# Side-chain determinants of a minibinder interface with a CRISPR-associated protein

The target is a CRISPR-associated protein from Bacillota, or possibly one domain of it, with the sequence: MLLNCSNHPNDSWGPAQLEAAGEYGEVIDLPFPQVDPRLDSDQLQVLVREYARRIEAMKPTAVMAAGEFTFLFMLVNRLLRDGVKVICACSKRDTVEKRLPDGSSEKKSIFVFERFREYQLPD

The starting design is a helical minibinder of 94 residues: GDDDEFELDFEELEDLMDFADELLDYLRKNKKNFSKEVLEEIRDAMFPIFNYYLDYYEENPEKLNDDDGFMFDEFQNFAVQFMLDFQKLIEEVQ

Predicted starting complex, target first:
Amino acid sequence: MLLNCSNHPNDSWGPAQLEAAGEYGEVIDLPFPQVDPRLDSDQLQVLVREYARRIEAMKPTAVMAAGEFTFLFMLVNRLLRDGVKVICACSKRDTVEKRLPDGSSEKKSIFVFERFREYQLPD
Amino acid sequence: GDDDEFELDFEELEDLMDFADELLDYLRKNKKNFSKEVLEEIRDAMFPIFNYYLDYYEENPEKLNDDDGFMFDEFQNFAVQFMLDFQKLIEEVQ
């Protein structure tokens, strides 16, 4: 199963992203935690450890993680060191024409899912 | 910026990403000139820089959807991978 630890539940994912997720199995949402900005580093590490244990107990094939940067880095580093695969979504910019209600068109940039990419421990 | 206050002003995320890549490359090539403690201080200084720009684009998502170039997740991926790579550099220094 793919564990989705992000602010975007899997029912909001486009078809290409859902198809790519099928490589990992069923997508289960586990929302990224709301991190209190007043926590210090030691308090963050405790929270990261507890959240990593929850994730690991679910035995995912991979974890897609996105959220508050400091917590995200600590979580990704912990999960990778514990042997858990962690991935992110990668998109590319594309330009499409949008037809307006008056019949005119405008150019708009959209982001199109391209692939998942794994985070890697160096070496 | 003020020398007593860590303050970097990048107009484009590409400039920040280029700065970060160049910084890491420079530190790798010159790692014999830096103590572990100094490298840890530099790494720790990068956290508020990435947090500032991640917060900015989270609050201003239209900036990512116009011709400014890339998804929030791409920048977040870069920032996390940079910190993983930086941590390895610190571990290589005796």
């Amino acid at each position: 199963m793919l564990l989705n630890c992000s602010n975007h539940p899997n029912d909001s994912w486009g078809p290409a992203q859902l198809e790519a997720a099928g490589e990992y199995g069923e997508v289960i949402d586990l929302p990224f935690p709301q991190v209190d900005p007043r926590l210090d580093s030691d308090q963050l590490q405790v929270l990261v450890r507890e959240y990593a244990r929850r994730i690991e107990a679910m035995k995912p094939t991979a974890v897609m993680a996105a959220g508050e940067f400091t917590f995200l880095f600590m979580l990704v580093n912990r999960l990778l060191r514990d042997g858990v695969k962690v991935i992110c979504a990668c998109s590319k910019r594309d330009t499409v024409e949008k037809r307006l209600p008056d019949g005119s068109s405008e150019k708009k940039s959209i982001f199109v899912f391209e692939r998942f990419r794994e985070y890697q421990l160096p070496d | 910026g003020d020398d007593d206050e860590f303050e970097l002003d990048f107009e484009e995320l590409e400039d920040l990403m280029d700065f970060a890549d160049e910084l890491l490359d420079y530190l790798r090539k010159n790692k014999k000139n830096f103590s572990k403690e100094v490298l840890e201080e530099i790494r720790d200084a990068m956290f508020p820089i990435f947090n500032y720009y991640l917060d900015y684009y989270e609050e201003n998502p239209e900036k990512l959807n116009d011709d400014d170039g890339f998804m929030f997740d791409e920048f977040q991926n870069f920032a996390v991978q940079f910190m993983l790579d930086f941590q390895k550099l610190i571990e290589e220094v005796q």

The site centres on a hydrophobic helical surface formed by target Phe69, Leu72, Phe73 and Val76, together with Tyr119 from a loop. Target Phe69 is surrounded by Phe47, Phe50 and Leu54 of binder helix 3 and by Ala79, Val80 and Met83 of binder helix 4. The early part of helix 4 lies against the target strand bearing Cys88, Cys90 and Ser91. Among the polar contacts, binder Gln76 and Gln81 form hydrogen bonds to the backbone of target Gly67 and Gln120, respectively, and binder Glu91 makes a salt bridge with target Arg81.

All structures here are computed models, and all effects on binding are predicted from them rather than measured. Each round applies one or more swaps to the incumbent, the best design so far, and is judged against it.

## 1. p.Asn33Asp

The swap p.Asn33Asp ranks lower than the starting design and is discarded. Position 33 lies in binder helix 2, where neither the amide nor the acid makes lasting contact with the target. Elsewhere, binder Phe47 gains packing against target Thr70, and binder Leu84 against target Leu80, so the contacts do not explain the decline.

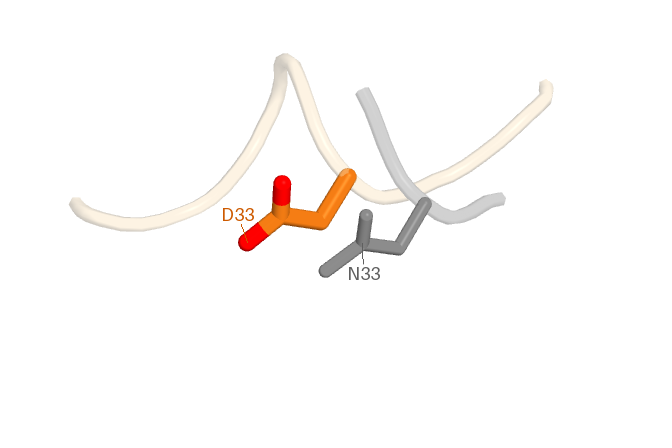
Close-up of p.Asn33Asp, with the old side chain in gray and the new one in orange; target residues, blue in close-ups, are too distant to be drawn here. In every panel, a dashed line is a polar contact in that particular model; the description keeps to bonds found in a majority of the models.

## 2. p.Leu54Met/p.Asn65Tyr/p.Asp67Thr/p.Phe70Met

Together, p.Leu54Met/p.Asn65Tyr/p.Asp67Thr/p.Phe70Met leave predicted binding about the same, and the incumbent stays. Binder Met54 rests on target Phe69 as the leucine does, in keeping with their similar size and hydrophobicity. In the binder loop, Tyr65 adds a backbone hydrogen bond with target Arg93, while binder position 67 remains unengaged. Binder Met70 gives up the phenylalanine's marginal contact with target Phe111, and binder Lys88 leaves target Asp123. These gains and losses may cancel.

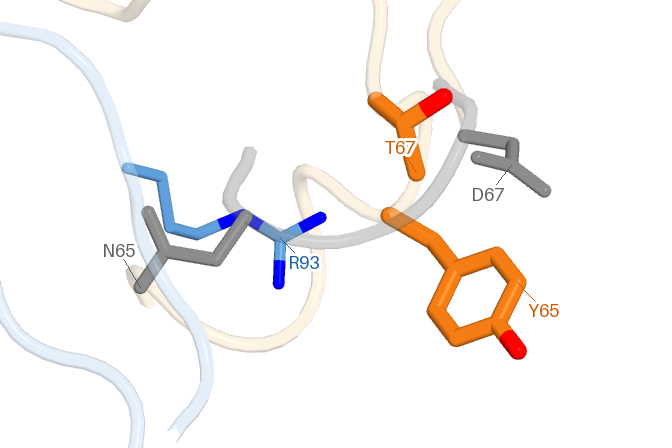
The swaps p.Asn65Tyr/p.Asp67Thr near target Arg93, with the old binder superimposed on the new pose.

## 3. p.Phe50Trp/p.Glu58Lys/p.Glu74Gln/p.Gln76Asn

The variant p.Phe50Trp/p.Glu58Lys/p.Glu74Gln/p.Gln76Asn is predicted to bind worse and is not retained. Its contacts nevertheless look favourable. Binder Lys58 forms a new salt bridge with target Glu68, binder Gln74 trades packing on target Cys90 for packing and a backbone hydrogen bond at target Ser91, and binder Asp73 bonds to target His8. Binder Trp50 still meets target Phe69, and binder Asn76 preserves the contacts with target Gly67 and Leu72. The larger ring or shorter amide may fit less comfortably, but no single swap can be blamed.

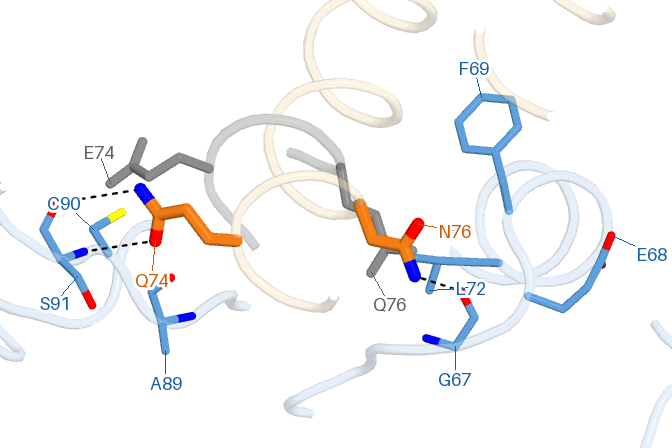
The swaps p.Glu74Gln/p.Gln76Asn with target residues including Gly67, Leu72, Cys90 and Ser91.

## 4. p.Asn51Asp

The predicted effect of p.Asn51Asp is strongly negative, so the asparagine stays. Asn51, in binder helix 3, only grazes target Glu68, Phe69 and Thr70, yet with aspartate the binder cannot be placed reliably. Because the two side chains are almost identical in shape, chemistry is the likely cause. The swap removes a hydrogen-bond donor and puts a negative charge near both target Glu68 and the hydrophobic patch.

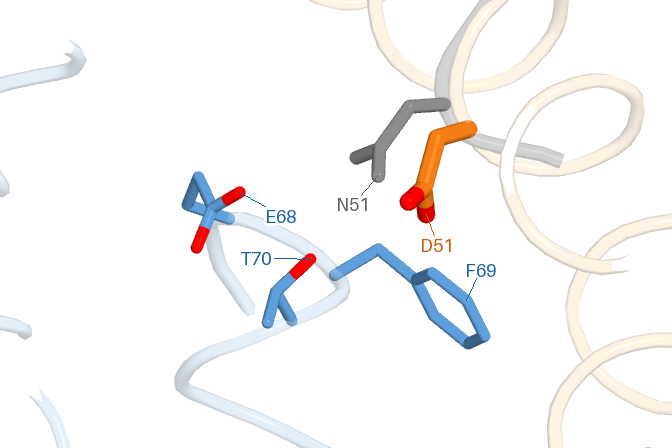
The swap p.Asn51Asp, overlaid on the earlier pose beside target Glu68, Phe69 and Thr70.

## 5. p.Glu74Asp/p.Asn77Gln/p.Gln81Pro/p.Asp85Glu

With p.Glu74Asp/p.Asn77Gln/p.Gln81Pro/p.Asp85Glu, the design ranks far lower and is set aside. No dependable pose emerges, leaving only the old contacts as a guide. Binder Glu74 lies against target Cys90, binder Asn77 against target Cys88 and Tyr119, and binder Asp85 just reaches target Pro122. Proline is a plausible culprit, since it cannot reproduce the bond from binder Gln81 to target Gln120 and tends to disrupt helices, but its effect is not isolated.

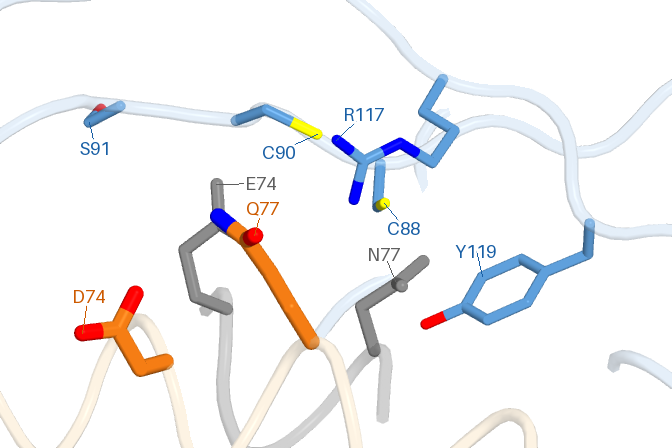
The swaps p.Glu74Asp/p.Asn77Gln, overlaid on the earlier pose with target Cys88, Cys90, Ser91, Arg117 and Tyr119.

## 6. p.Ala79Trp

The swap p.Ala79Trp is predicted to diminish binding greatly and is rejected. The methyl group of binder Ala79 sits directly against target Phe69, and the tryptophan variant has no trustworthy bound arrangement. An indole probably takes up the space that the target ring needs between binder helices 3 and 4.

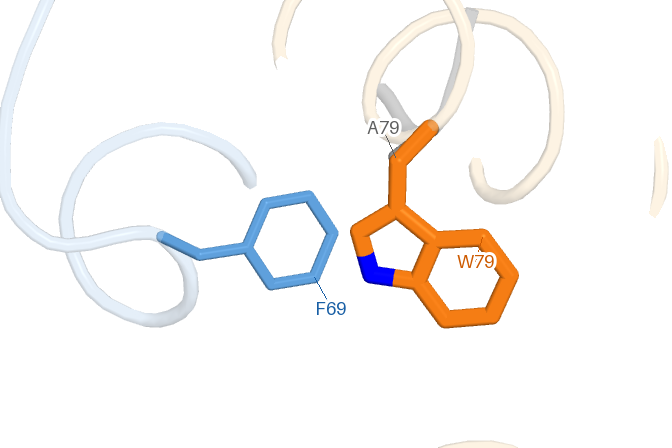
The swap p.Ala79Trp next to target Phe69.

## 7. p.Glu14Asp/p.Phe72Leu/p.Asp85Asn/p.Lys88His

The combination p.Glu14Asp/p.Phe72Leu/p.Asp85Asn/p.Lys88His ranks higher and becomes the incumbent. Binder positions 14 and 72 have no persistent target partner before or after. Binder Asn85 skims target Pro122 as the aspartate does, and binder His88 inherits the lysine's packing against target Pro122 and Asp123. Elsewhere, binder Phe47 gains target Thr70 while binder Met71 loses target Phe111. Removing a negative charge near the loop carrying target Asp123 could help, but the contacts offer no clear explanation, and the credit belongs to the set.

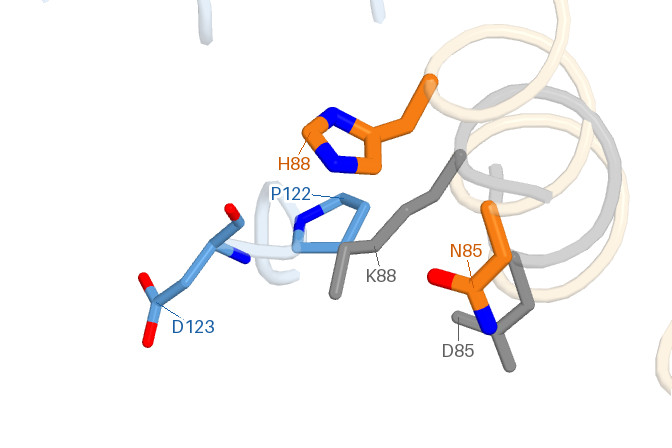
The swaps p.Asp85Asn/p.Lys88His alongside target Pro122 and Asp123.

## 8. p.Gln87Ala

For p.Gln87Ala, the predicted effect is roughly neutral, and the glutamine is kept. From binder helix 4, Gln87 brushes target Phe73, Asn77 and Arg81, whereas alanine retains only the faint contact with Phe73. Binder Met71 gains packing against target Ser91 and Lys92 without evident benefit. The long side chain at position 87 appears to contribute little.

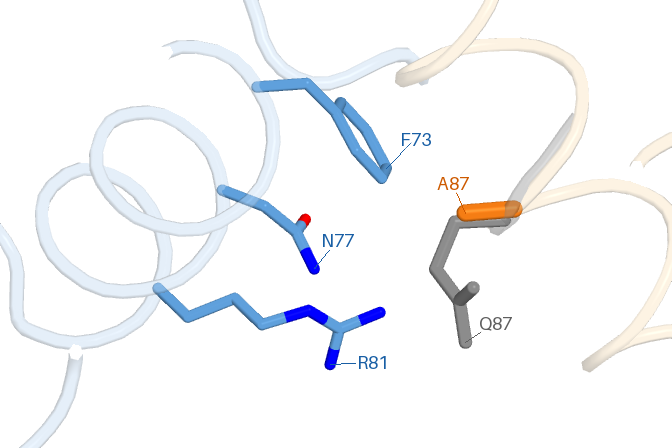
The swap p.Gln87Ala with target Phe73, Asn77 and Arg81.

## 9. p.Asp73Asn

The swap p.Asp73Asn is predicted to boost binding and is carried forward. Asp73, in binder helix 4, makes only glancing contact with target Ser91, whereas the asparagine forms a hydrogen bond to the backbone of target Ala89. Unlike a carboxylate, an amide can donate to a strand carbonyl, and it costs less to remove from water, which probably explains the gain. Binder Asp66 also settles against target Arg93. Binder Met71 gains target Ser91 and Lys92, although those contacts accompany a neutral result in round 8.

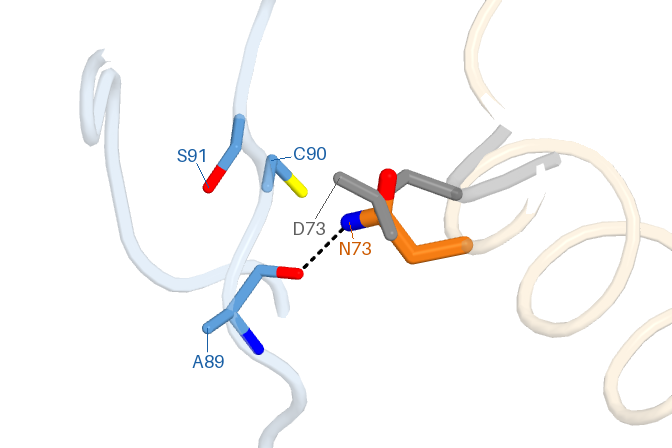
The swap p.Asp73Asn beside target Ala89, Cys90 and Ser91.

## 10. p.Ala79Arg

A design carrying p.Ala79Arg is predicted to bind far worse, and the incumbent stands. Where binder Ala79 fits against target Phe69, arginine leaves the complex without a convincing pose. Burying a charge may add to the cost, but the similar result with tryptophan points to bulk as the shared problem.

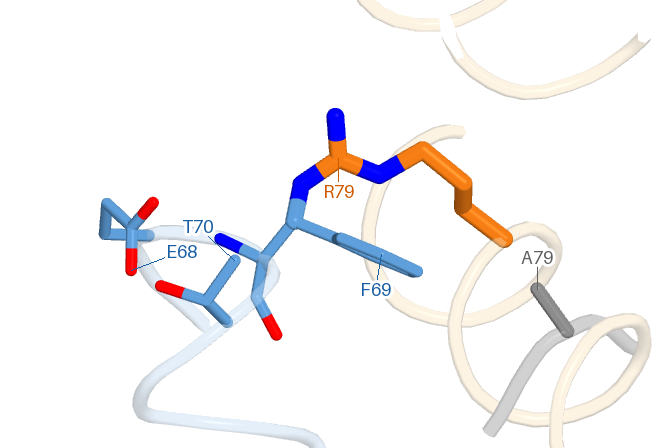
The swap p.Ala79Arg with target Glu68, Phe69 and Thr70.

## 11. p.Phe47Tyr/p.Leu54Phe/p.Gln76Pro/p.Leu84His

The set p.Phe47Tyr/p.Leu54Phe/p.Gln76Pro/p.Leu84His ranks far lower and is dropped. Its placement on the target is uncertain, but all four swaps alter interface residues. In the incumbent, binder Phe47 and Leu54 flank target Phe69, binder Gln76 bonds to target Gly67, and binder Leu84 nestles among target Phe73, Val76, Asn77, Leu80 and Tyr119. Crowding around target Phe69, a proline within helix 4 and a polar imidazole in a largely hydrophobic hollow could each contribute.

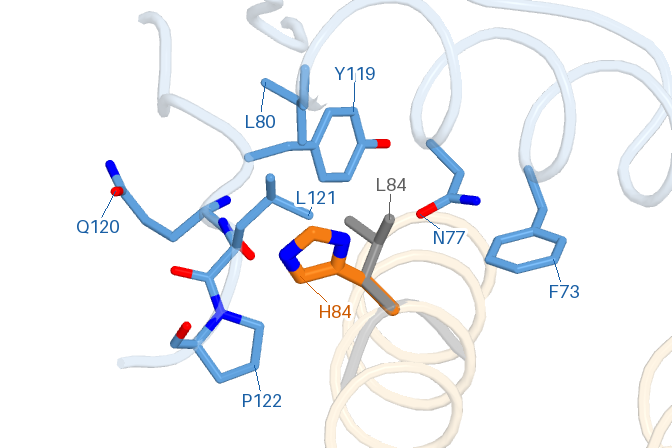
The swap p.Leu84His, overlaid on the earlier pose among target residues including Phe73, Asn77, Leu80 and Tyr119.

## 12. p.Phe50Trp/p.Asn73Lys/p.Met83Val/p.Leu84Ala

Introducing p.Phe50Trp/p.Asn73Lys/p.Met83Val/p.Leu84Ala has a large negative predicted effect, and none of the swaps is kept. The binder adopts a different pose, although its Trp50 still meets target Phe69. Binder Lys73 lies against target His8 instead of bonding to target Ala89. Binder Val83 and Ala84 both lose target Phe73, and the alanine keeps only target Tyr119 among the leucine's partners. Thinner hydrophobic packing and the missing hydrogen bond are both credible causes.

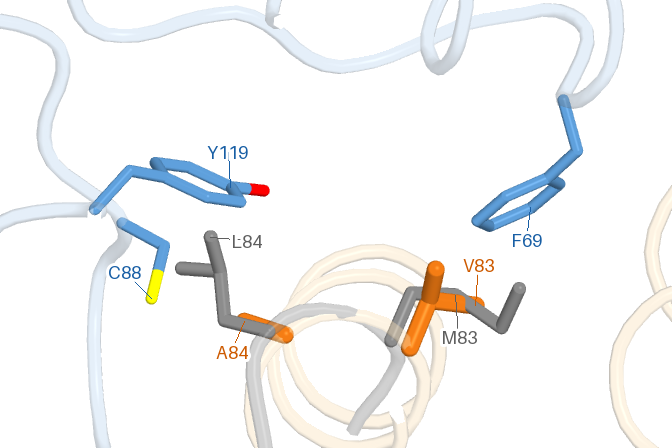
The swaps p.Met83Val/p.Leu84Ala with target Phe69, Cys88 and Tyr119, the old binder superimposed on the new pose.

## 13. p.Gln76Trp

On its own, p.Gln76Trp is predicted to diminish binding, so the incumbent is unchanged. Binder Trp76 contacts target Gly67 and Leu72 but lacks the glutamine's hydrogen bond to the Gly67 backbone. The periphery also rearranges, with binder Asp67 replacing Asp66 as the salt-bridge partner of target Arg93. A larger nonpolar surface apparently does not make up for a well-placed amide.

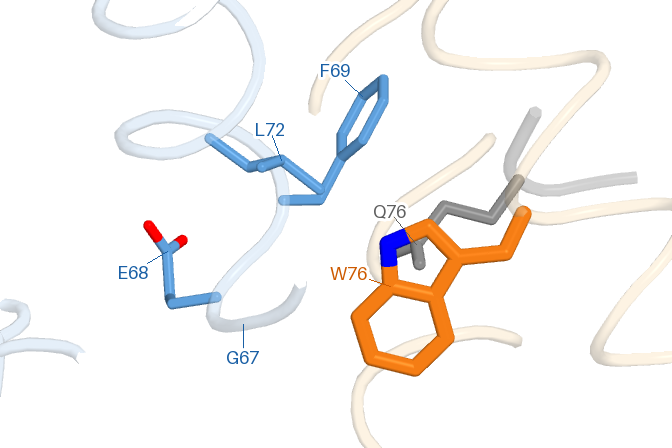
The swap p.Gln76Trp near target Gly67, Glu68, Phe69 and Leu72.

## 14. p.Leu84Ile

The p.Leu84Ile variant ranks about level with the incumbent and does not replace it. Binder Ile84 keeps target Phe73, Leu80 and Tyr119, and exchanges target Val76 and Asn77 for Leu121. Further away, binder Phe70 takes over target Ser91 and Lys92 from binder Met71. The hollow seems to accept either branching pattern in an aliphatic side chain of this size.

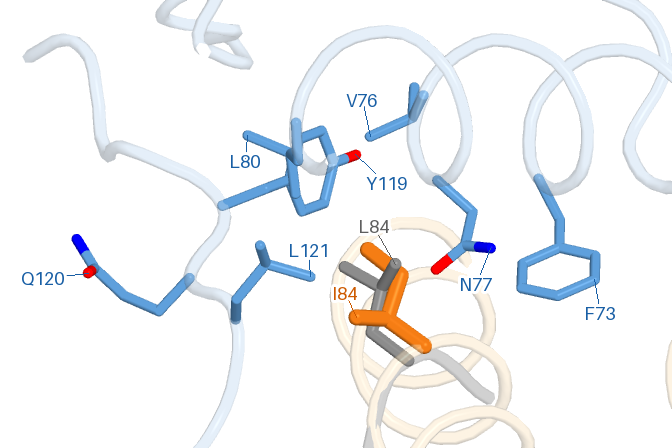
The swap p.Leu84Ile among target residues including Phe73, Val76, Leu80, Tyr119 and Leu121.

## 15. p.Asp2Asn/p.Leu54Ala/p.Phe70Leu/p.His88Lys

With p.Asp2Asn/p.Leu54Ala/p.Phe70Leu/p.His88Lys, the design is predicted to bind much worse and is discarded. Binder position 2 stays unengaged, and binder Lys88 reproduces the histidine's contacts with target Pro122 and Asp123. Binder position 70 trades a slight contact with target Arg93 for packing on target Phe111, while binder Asp66 loses its salt bridge to that arginine. Binder Ala54 still reaches target Phe69 but presumably covers less of the ring. These changes may matter, though they do not clearly account for so large a fall.

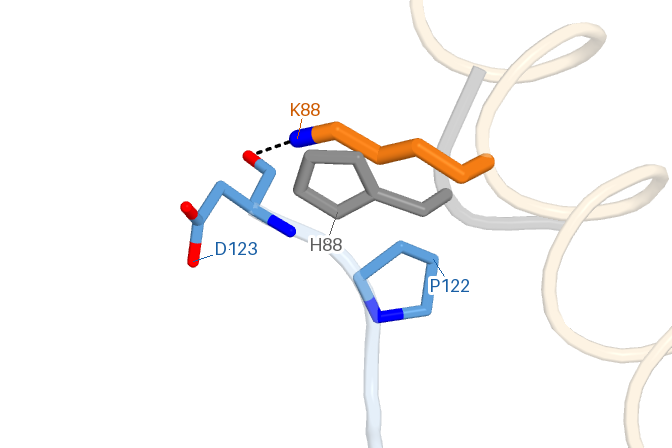
The swap p.His88Lys beside target Pro122 and Asp123.

## 16. p.Pro61Glu

The predicted effect of p.Pro61Glu is positive, making this variant the incumbent. Pro61, in binder helix 3, has no stable target contact, whereas the glutamate lies against target His8 and forms a hydrogen bond with it. A carboxylate suits an imidazole partner, and removing proline may also relax the helix. Binder Phe70 gains target Ser91 and Lys92, and the design ranks higher even though binder Asp66 loses target Arg93 and binder Asp55 approaches the like-charged target Glu68.

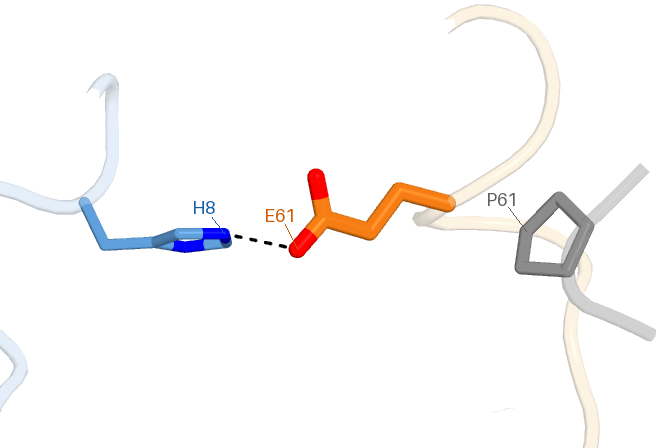
The swap p.Pro61Glu with target His8, the old binder superimposed on the new pose.

## The resulting design

The best design overall comes from round 16 and ranks far higher than the start, with a confidently predicted interface. It combines p.Glu14Asp/p.Phe72Leu/p.Asp85Asn/p.Lys88His with p.Asp73Asn and p.Pro61Glu.

Its sequence is: GDDDEFELDFEELDDLMDFADELLDYLRKNKKNFSKEVLEEIRDAMFPIFNYYLDYYEENEEKLNDDDGFMLNEFQNFAVQFMLNFQHLIEEVQ

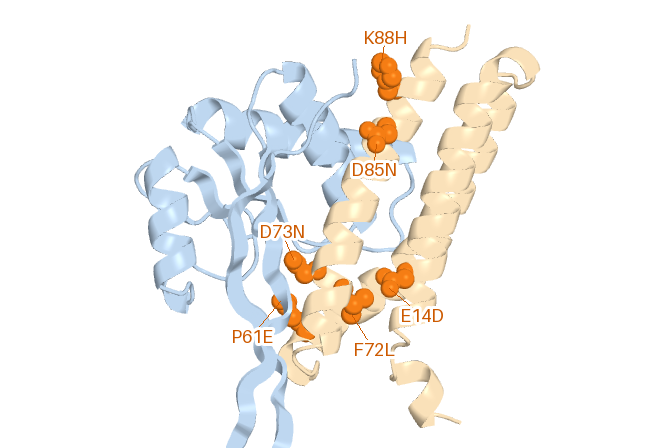
The whole final complex, with the target in pale blue, the binder in pale orange and the side chains that differ from the start as orange spheres.

## What the target asks of a binder

The predictions favour an intact hydrophobic core over target Phe69 and Phe73, supplied by binder Phe47, Phe50, Leu54, Ala79, Val80, Met83 and Leu84. Binder position 79 appears to need a small side chain, while position 84 accepts leucine or isoleucine.

Around this core, they favour neutral amides on the binder: Gln76 for the backbone of target Gly67, Asn73 for that of target Ala89, and Asn51, which bonds to target Thr70 in the final model. Glutamate is favoured over proline at binder position 61, facing target His8. Single swaps support each of these choices. Binder Gln81, Asn85 and His88 along the target's terminal loop, and binder Glu91 opposite target Arg81, also belong to the modelled interface, but are not tested individually.

The predictions argue against bulk at binder position 79, aspartate at 51 or 73, and tryptophan at 76. With less certainty, because the evidence comes from combined swaps, they also disfavour proline within binder helix 4 and smaller side chains at 54, 83 and 84. Overall, they favour preserving the close fit around the target's phenylalanines while refining the hydrogen bonds at its rim.